The starting design was a minibinder of 70 residues, modelled against prefoldin subunit 2 from Blastocystis.

Target sequence: MSGKGVTQELEEYQRDKSEYASVLKKISDLELSVAENKDVIETLTGMEASRRCYRVVDSILVERNVGEVKEALEVEKNNMMVLMGQLNTRSRELEKKITAFETKYGNPQTAEKA

Starting binder sequence: SLPVEIKGPPVEVILTPLGGLEIVVSAEPSPIDDYFAMRAFEIWKELRSKGELTKEAFEKAVRELAKELN

Here is the predicted structure of the unmutated complex.
Amino acid sequence: MSGKGVTQELEEYQRDKSEYASVLKKISDLELSVAENKDVIETLTGMEASRRCYRVVDSILVERNVGEVKEALEVEKNNMMVLMGQLNTRSRELEKKITAFETKYGNPQTAEKA
Amino acid sequence: SLPVEIKGPPVEVILTPLGGLEIVVSAEPSPIDDYFAMRAFEIWKELRSKGELTKEAFEKAVRELAKELN
Repeated sequence: MSGKGVTQELEEYQRDKSEYASVLKKISDLELSVAENKDVIETLTGMEASRRCYRVVDSILVERNVGEVKEALEVEKNNMMVLMGQLNTRSRELEKKITAFETKYGNPQTAEKA
Repeated sequence: SLPVEIKGPPVEVILTPLGGLEIVVSAEPSPIDDYFAMRAFEIWKELRSKGELTKEAFEKAVRELAKELN
């Protein structure tokens, strides 16, 4: 703080607000993707695990089965959930920085109208 | 996922959230199911190469394919 000018703090605030919006968008998109994976996994759970599937791997179509596809989708879902946790942590960090700036200087957009 | 009927039990076509393709076919060998899977894969490749691979575009093209094969 003591080594920063107000102009530098405002630029950082603007970047933080932009990143915050981007992070919230990513979280929302991941929530939808996780919900889609859950729906597909439930559909596959109603099928025999040995039922034939084709899956694209490294730009070629390979034969798999429902059990293998279901397991792959579970891993994908879990990876998305881990990323969501990381993004939630980042969003809380950004929220604190944004709130601290606004408490100290007021919201630049609303200050202009007052 | 997209259930597709092509002269037999439904085929389940799945475009995953990360843009992967899975196609659930009949347990027994089926030339029509295998041909459908090959054609759907070609659609997937074409849309991906153009940067146009969206769920909406892919499912629309797959439905048109299913109409051609019925």

Every structure and binding outcome described here was computed, and none was measured in an experiment.

The binder laid its third strand alongside a target strand, with backbone hydrogen bonds joining binder Leu21, Ile23 and Val25 to target Val56, Tyr54 and Arg52, respectively. Its first helix covered those same target side chains, with Asp34 at the polar end of the patch and Phe41 and Trp44 at the hydrophobic end. Its second strand and the following loop rested against a target helix.

The first design carried Pro17Val, in a binder loop where the proline lay against target Ser33, Asn37 and Met80. Predicted binding with Pro17Val worsened sharply. No reliable bound arrangement emerged, so contacts could not explain the loss, although a branched hydrophobic residue may have been ill suited to this loop and its largely polar surroundings. The starting design remained the current lead.

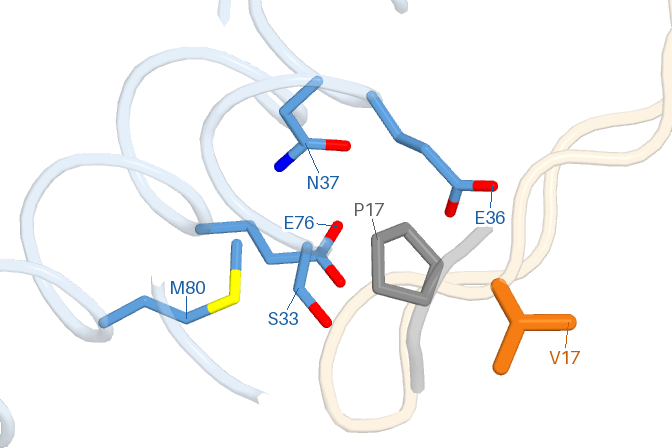
Pro17Val near target Ser33, Glu36, Asn37 and Met80, with the old side chain in gray, the new one in orange and target residues in blue. Dashes in these pictures mark polar contacts in a single prediction; the discussion ignores those that don't recur across predictions.

Leu21Phe altered a strand residue that both paired with the backbone of target Val56 and touched its side chain. The substitution appeared to impair modelled binding. The phenylalanine kept those interactions and reached target Leu61, but binder Asp34 no longer rested on target Tyr54. The larger ring may have nudged the binder helix out of place, and it was not retained.

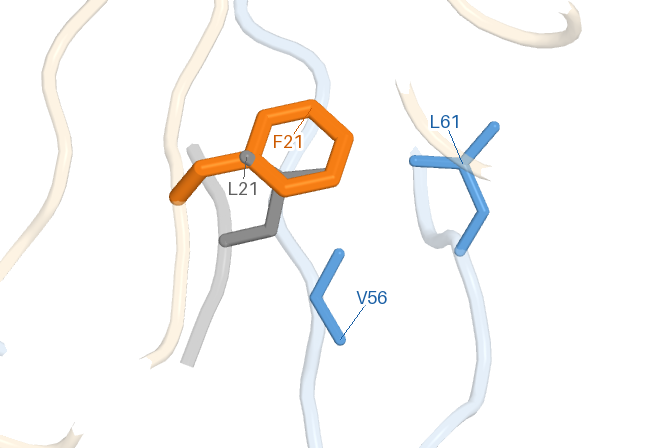
Leu21Phe beside target Val56 and Leu61.

Ile14Met/Pro17Leu changed the second-strand isoleucine that touched target Val40, together with the proline next to target Ser33, Asn37 and Met80. Computed binding went down steeply, and the binder could not be placed with confidence. The result was consistent with position 17 disfavoring branched hydrophobic side chains, but the methionine could equally have contributed.

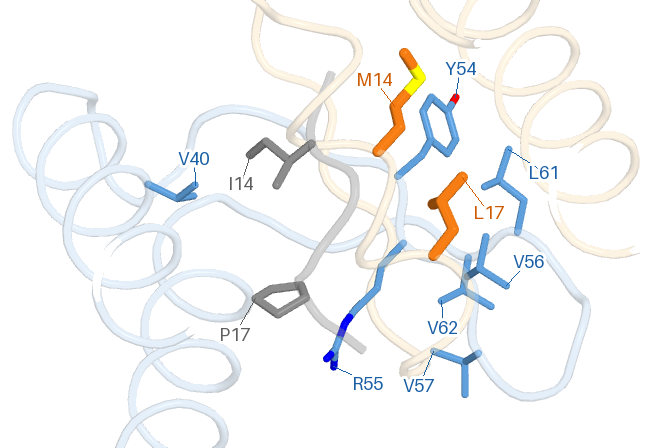
Ile14Met/Pro17Leu overlaid on the earlier design's pose, with target residues including Val40, Tyr54 and Val56.

Asp34Lys/Met38Leu lay in the binder's first helix. Asp34 had formed a salt bridge with target Arg52 and leaned on target Tyr54 while hydrogen bonding to it, whereas Met38 only grazed target Leu61. The pair was expected to weaken binding greatly. No dependable complex was obtained. Repulsion between the new lysine and the arginine was a plausible cause, though the two substitutions were not separated.

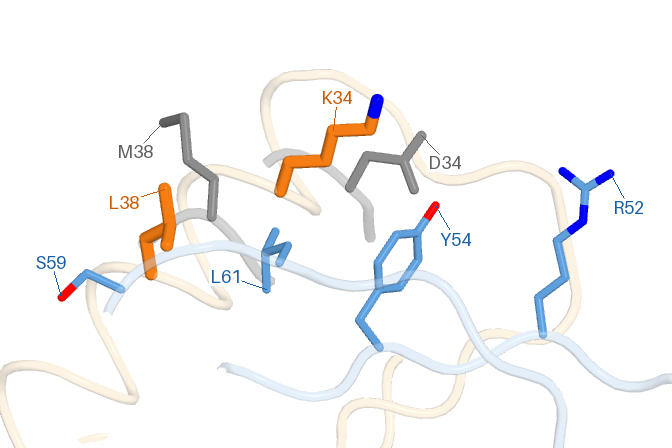
Asp34Lys/Met38Leu with target Arg52, Tyr54, Ser59 and Leu61.

In Val24Leu/Phe41Tyr, the original valine sat among target Met47, Arg51 and Cys53, and the phenylalanine covered target Val56, Ser59, Ile60 and Leu61. With both substitutions made, binding was predicted to be poorer. Tyr41 preserved the ring's contacts and added a hydrogen bond to the backbone of target Ser59. Leu24 kept target Cys53 but exchanged Met47 and Arg51 for Leu44, and binder Glu12 also lost its hold on Met47. Disturbed packing around that methionine may have outweighed the new bond, although neither substitution could be blamed alone.

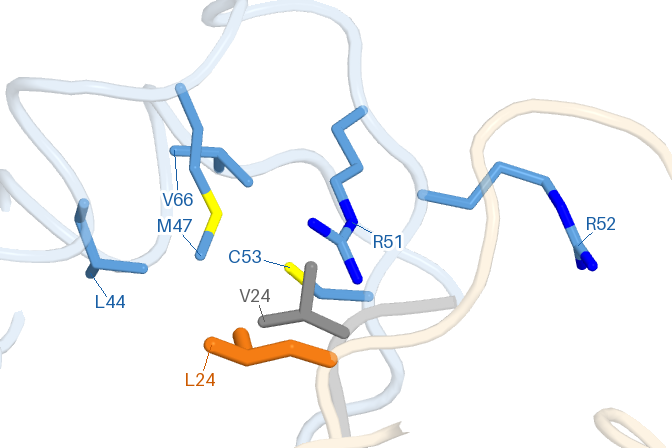
Val24Leu among target Leu44, Met47, Arg51, Cys53 and Val66.

Glu28Asp/Ser30Asn, also made on the starting design, changed the loop after the third strand. The backbone of Glu28 had hydrogen bonded to target Arg52, which Ser30 scarcely reached. Predicted binding with this pair improved, and the design became the current lead. Asp28 kept the backbone bond, Asn30 remained at the fringe of the arginine, and binder Phe41 lost contact with target Ser59. These contacts did not explain the gain. Aspartate and asparagine both suit turns, so either might have steadied the loop.

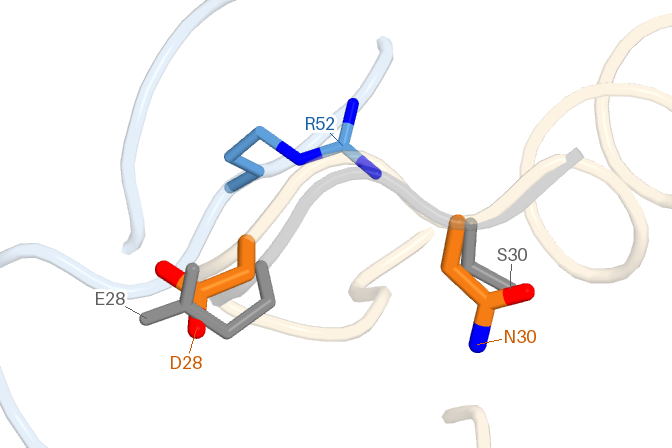
Glu28Asp/Ser30Asn next to target Arg52.

Val24Ala trimmed the side chain lodged against target Met47, Arg51 and Cys53. It appeared to impair modelled binding severely. Alanine touched only Met47. Elsewhere, binder Pro17 left target Asn37 and binder Ala27 lost its backbone bond to target Arg52, although Phe41 regained target Ser59. A methyl group was probably too small to fill the hollow that valine had occupied.

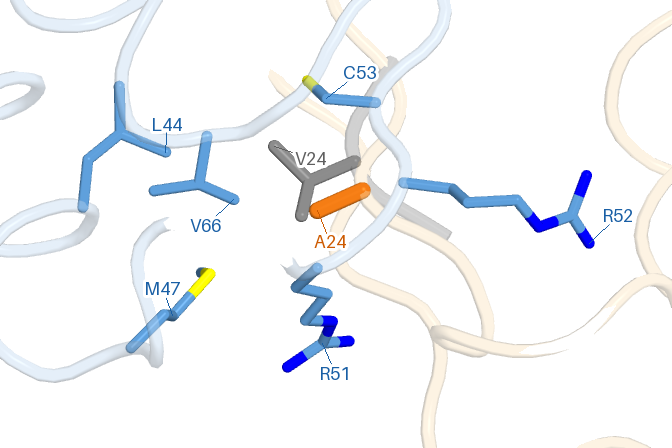
Val24Ala among target Leu44, Met47, Arg51, Cys53 and Val66.

Asp28Glu/Asp34Leu restored glutamate where the binder backbone bonded to target Arg52, and removed the helix carboxylate that engaged target Arg52 and Tyr54. Computed binding fell far below that of the current lead, leaving no trustworthy pose. Leucine resembles aspartate in shape but its side chain can form neither a salt bridge nor a hydrogen bond. That made it the likelier cause, though the reversal at position 28 may have shared in the loss.

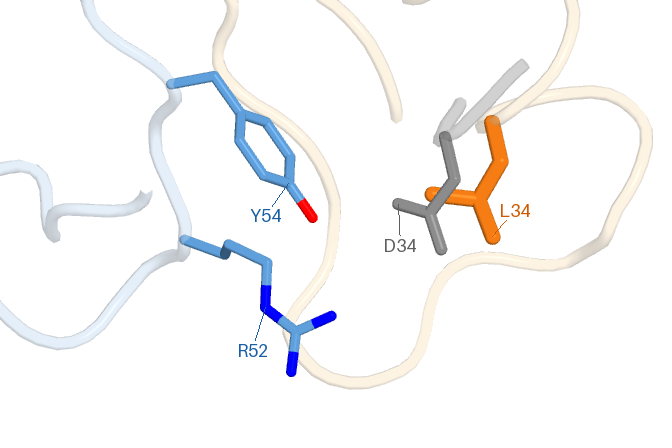
Asp34Leu facing target Arg52 and Tyr54.

Asp28Lys reversed the charge of the loop residue whose backbone bonded to target Arg52. It was expected to weaken binding. Lys28 merely brushed the arginine, the backbone bond from binder Ala27 to that residue also disappeared, and binder Pro17 lost target Asn37. A positive charge probably discouraged the loop from closing around the arginine, and aspartate was kept.

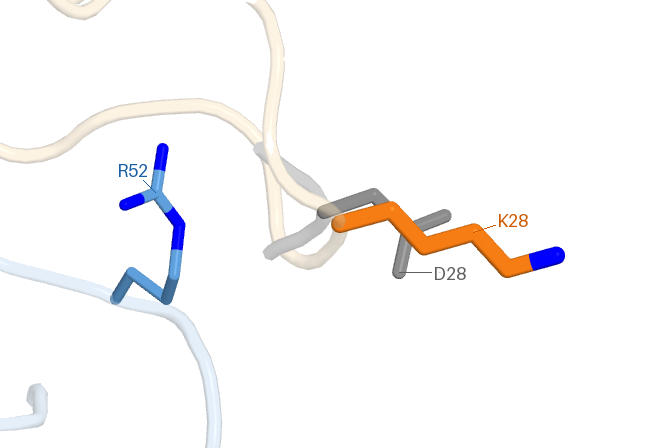
Asp28Lys next to target Arg52.

Asp34Glu added one methylene to the acid that held target Arg52 and Tyr54. With this substitution, binding was predicted to be much poorer. The binder had no well-defined position on the target. Because the charge was unchanged, the result suggested that this site depended on the reach and orientation of aspartate, and that a negative charge alone was insufficient.

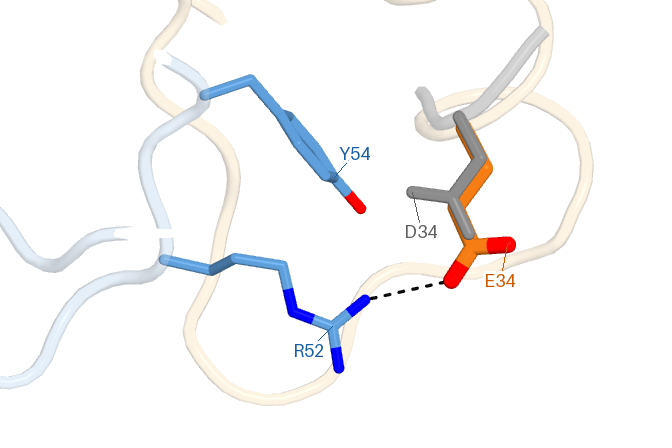
Asp34Glu facing target Arg52 and Tyr54.

Pro17Lys replaced the loop proline that lay against target Ser33, Asn37 and Met80. Predicted binding with Pro17Lys improved greatly, and this design, which retained Glu28Asp/Ser30Asn, became the current lead. The backbone of Lys17 now hydrogen bonded to target Glu36. Binder Thr16 also bonded to that glutamate, while Leu18 settled against target Ser33 and Ile14 reached target Thr43. In exchange, binder Glu22 left target Val69, Ala27 lost its bond to target Arg52, and Asp34 ceased to pack against target Tyr54 while keeping its hydrogen bond.

The loop seemed to have reseated itself around Glu36. Replacing proline frees a backbone NH, but valine had offered that too, so lysine's lack of branching or its positive charge near an acidic surface probably mattered. No salt bridge from the lysine was seen.

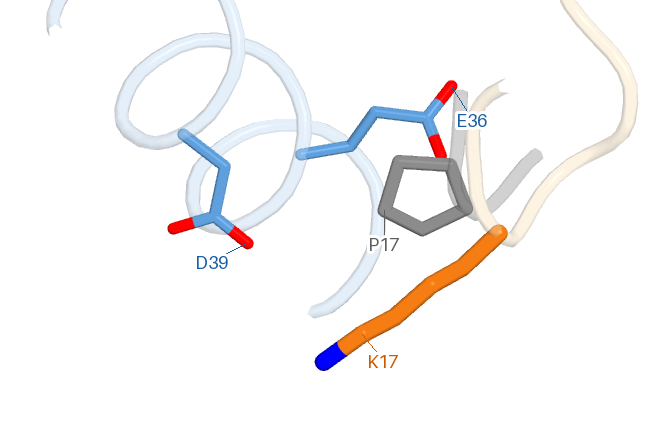
Pro17Lys near target Glu36 and Asp39, with the earlier binder overlaid on the new pose.

Asn30Gly removed a loop side chain that made only glancing contact with target Arg52. It appeared to impair modelled binding heavily, and no credible complex resulted. So slight a contact could not account for the loss. Glycine may have loosened the loop that positioned binder Asp28 and led into the first helix.

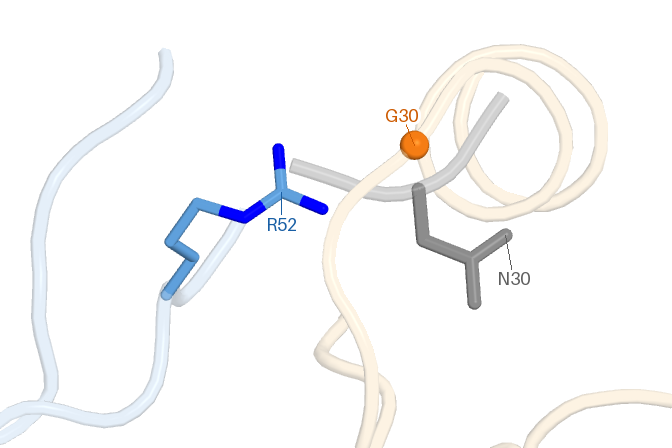
Asn30Gly overlaid on the earlier design's pose, near target Arg52.

Leu21Lys/Asp34Phe changed the strand leucine paired with target Val56 and the aspartate that bonded to target Arg52 and Tyr54, and which in the current lead also lay near the like charge of target Glu63. Computed binding went down markedly, with no secure placement of the binder. Any relief of repulsion was presumably outweighed by the loss of the aspartate's bonds, by a charge placed against a hydrophobic valine, or by both.

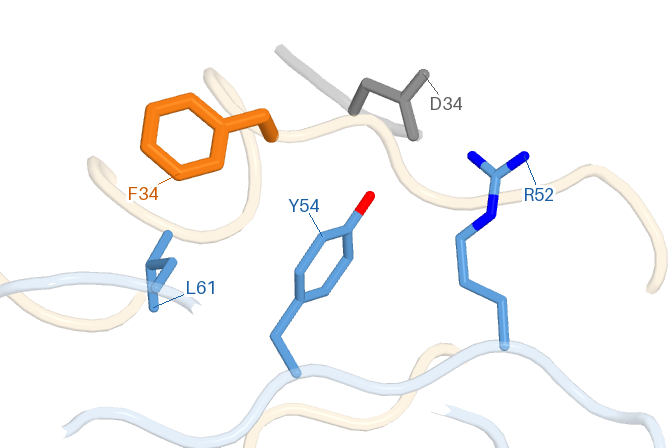
Asp34Phe with target Arg52, Tyr54 and Leu61.

Val24Pro affected a residue that by then touched target Met47, Arg51, Cys53 and Val66, and bonded through its backbone to Arg51. It was expected to weaken binding drastically. The bound structure was too uncertain to interpret. Proline lacks an amide hydrogen and restricts the backbone, so it probably distorted the pairing strand as well as giving up valine's fit.

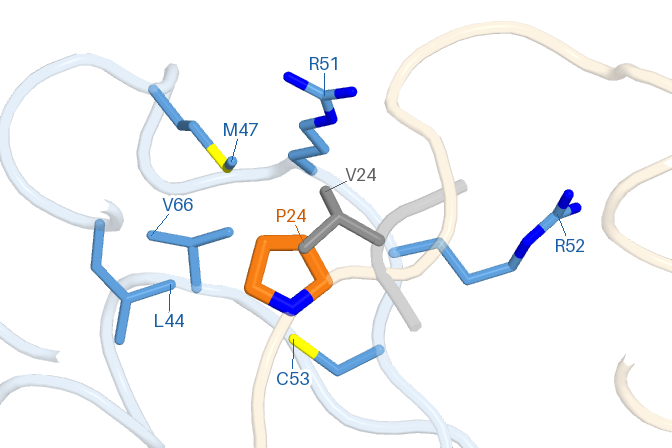
Val24Pro among target Met47, Arg51, Arg52, Cys53 and Val66.

Ile23Lys lay in the middle of the same strand, where the isoleucine met target Tyr54 backbone to backbone. With lysine there, binding was predicted to be far poorer, and no convincing pose was found. Lysine could in principle have made the same backbone bond, so that contact did not explain the result. The branched, hydrophobic isoleucine may have been supporting the strand and its packing within the binder.

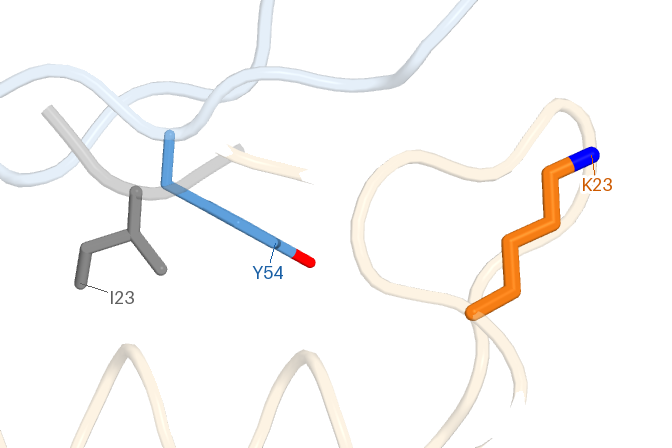
Ile23Lys overlaid on the earlier design's pose, beside target Tyr54.

Leu18Val shortened a loop residue that rested on target Leu32, Ser33 and Glu36 and bonded through its backbone to the glutamate. Predicted binding with Leu18Val worsened greatly, and the binder's placement became unreliable. Valine, which branches closer to the backbone, may have failed to reach the target helix or disfavored the loop shape that engaged Glu36.

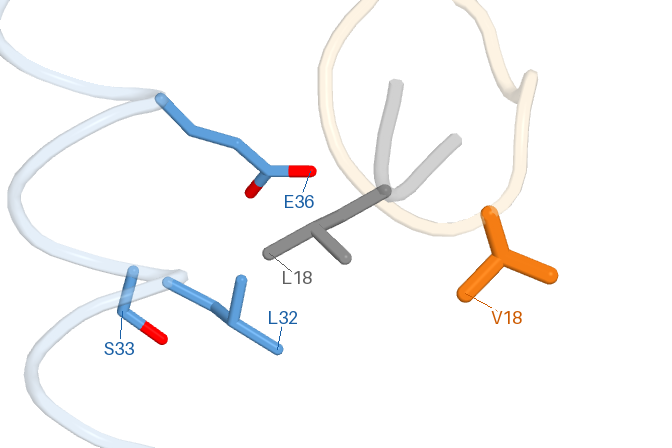
Leu18Val against target Leu32, Ser33 and Glu36.

Val25Ser altered a strand residue whose backbone bonded to target Arg51 and Arg52 and whose side chain lay on Arg52 and Tyr54. It appeared to impair modelled binding. Serine kept the backbone bonds and added a hydrogen bond to Arg52, and binder Ile23 came to rest on Tyr54. However, the valine's packing was gone, as were the packing of binder Ile14 on target Thr43, that of Glu22 on target Arg55, and a bond from binder Arg48 to target Ser59. The new polar contact apparently did not repay the lost hydrophobic cover, and the current lead stood.

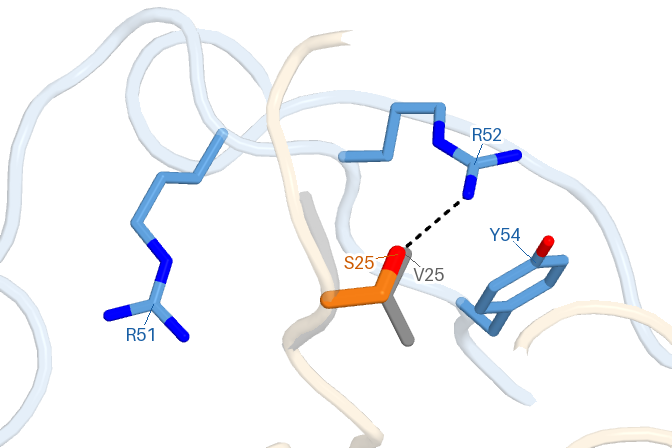
Val25Ser with target Arg51, Arg52 and Tyr54.

Glu22Phe replaced a third-strand glutamate that touched target Cys53 and Arg55 and formed a salt bridge with the latter. Computed binding went up, and the design became the current lead. The ring kept contact with Cys53 and Arg55 and extended to target Val40, Val69 and Leu73. Filling this hydrophobic recess between the target's strand and helices was probably worth more than the salt bridge it displaced.

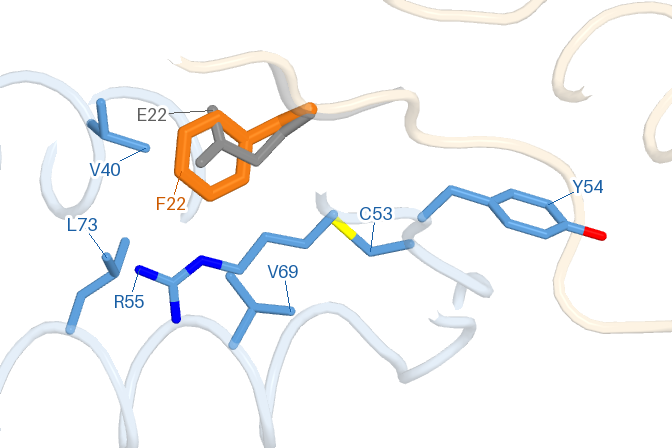
Glu22Phe among target Val40, Cys53, Arg55, Val69 and Leu73.

The best design overall carried Pro17Lys/Glu22Phe/Glu28Asp/Ser30Asn. It was predicted to bind far better than the starting design, and its interface was modelled with confidence.

Final binder sequence: SLPVEIKGPPVEVILTKLGGLFIVVSADPNPIDDYFAMRAFEIWKELRSKGELTKEAFEKAVRELAKELN

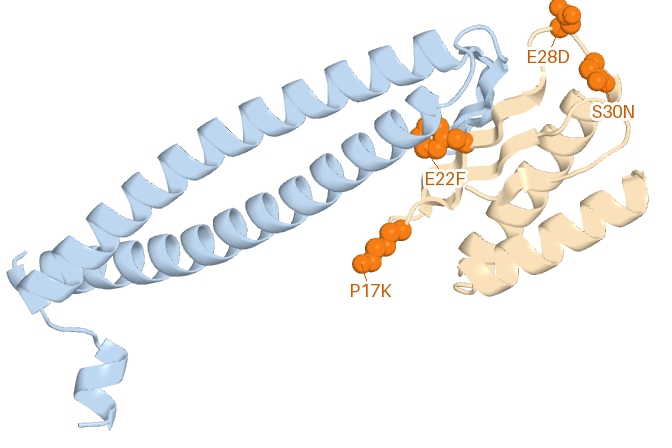
The whole final complex, with the target in pale blue, the binder in pale orange and side chains that differ from the start as orange spheres.

The predictions favored a binder whose residues 21 to 25 formed a hydrophobic strand paired with target Arg52 to Val56. Phenylalanine suited position 22, reaching toward target Val40, Val69 and Leu73. Valine suited position 24, against target Met47 and Cys53, and position 25, over target Arg52 and Tyr54, while leucine was preferred at 21 and isoleucine at 23. From the helix, binder Phe41 and Trp44 covered the patch around target Val56, although neither was varied alone.

On either side of that strand, the predictions favored specific polar contacts. Target Arg52 was best served by aspartate at binder position 34, which also bonded to target Tyr54, and by a loop bearing Asp28 and Asn30, with binder Asp33 adding a salt bridge in the final model. Target Glu36 was best engaged by binder Thr16, Lys17 and Leu18. The predictions disfavored every design that replaced Asp34, even with glutamate, along with lysine at 23 or 28, glycine at 30, valine at 17 or 18, added bulk at 21, alanine or proline at 24, and serine at 25. An extra hydrogen bond or contact was no assurance of better predicted binding when it came at the cost of the strand's close fit.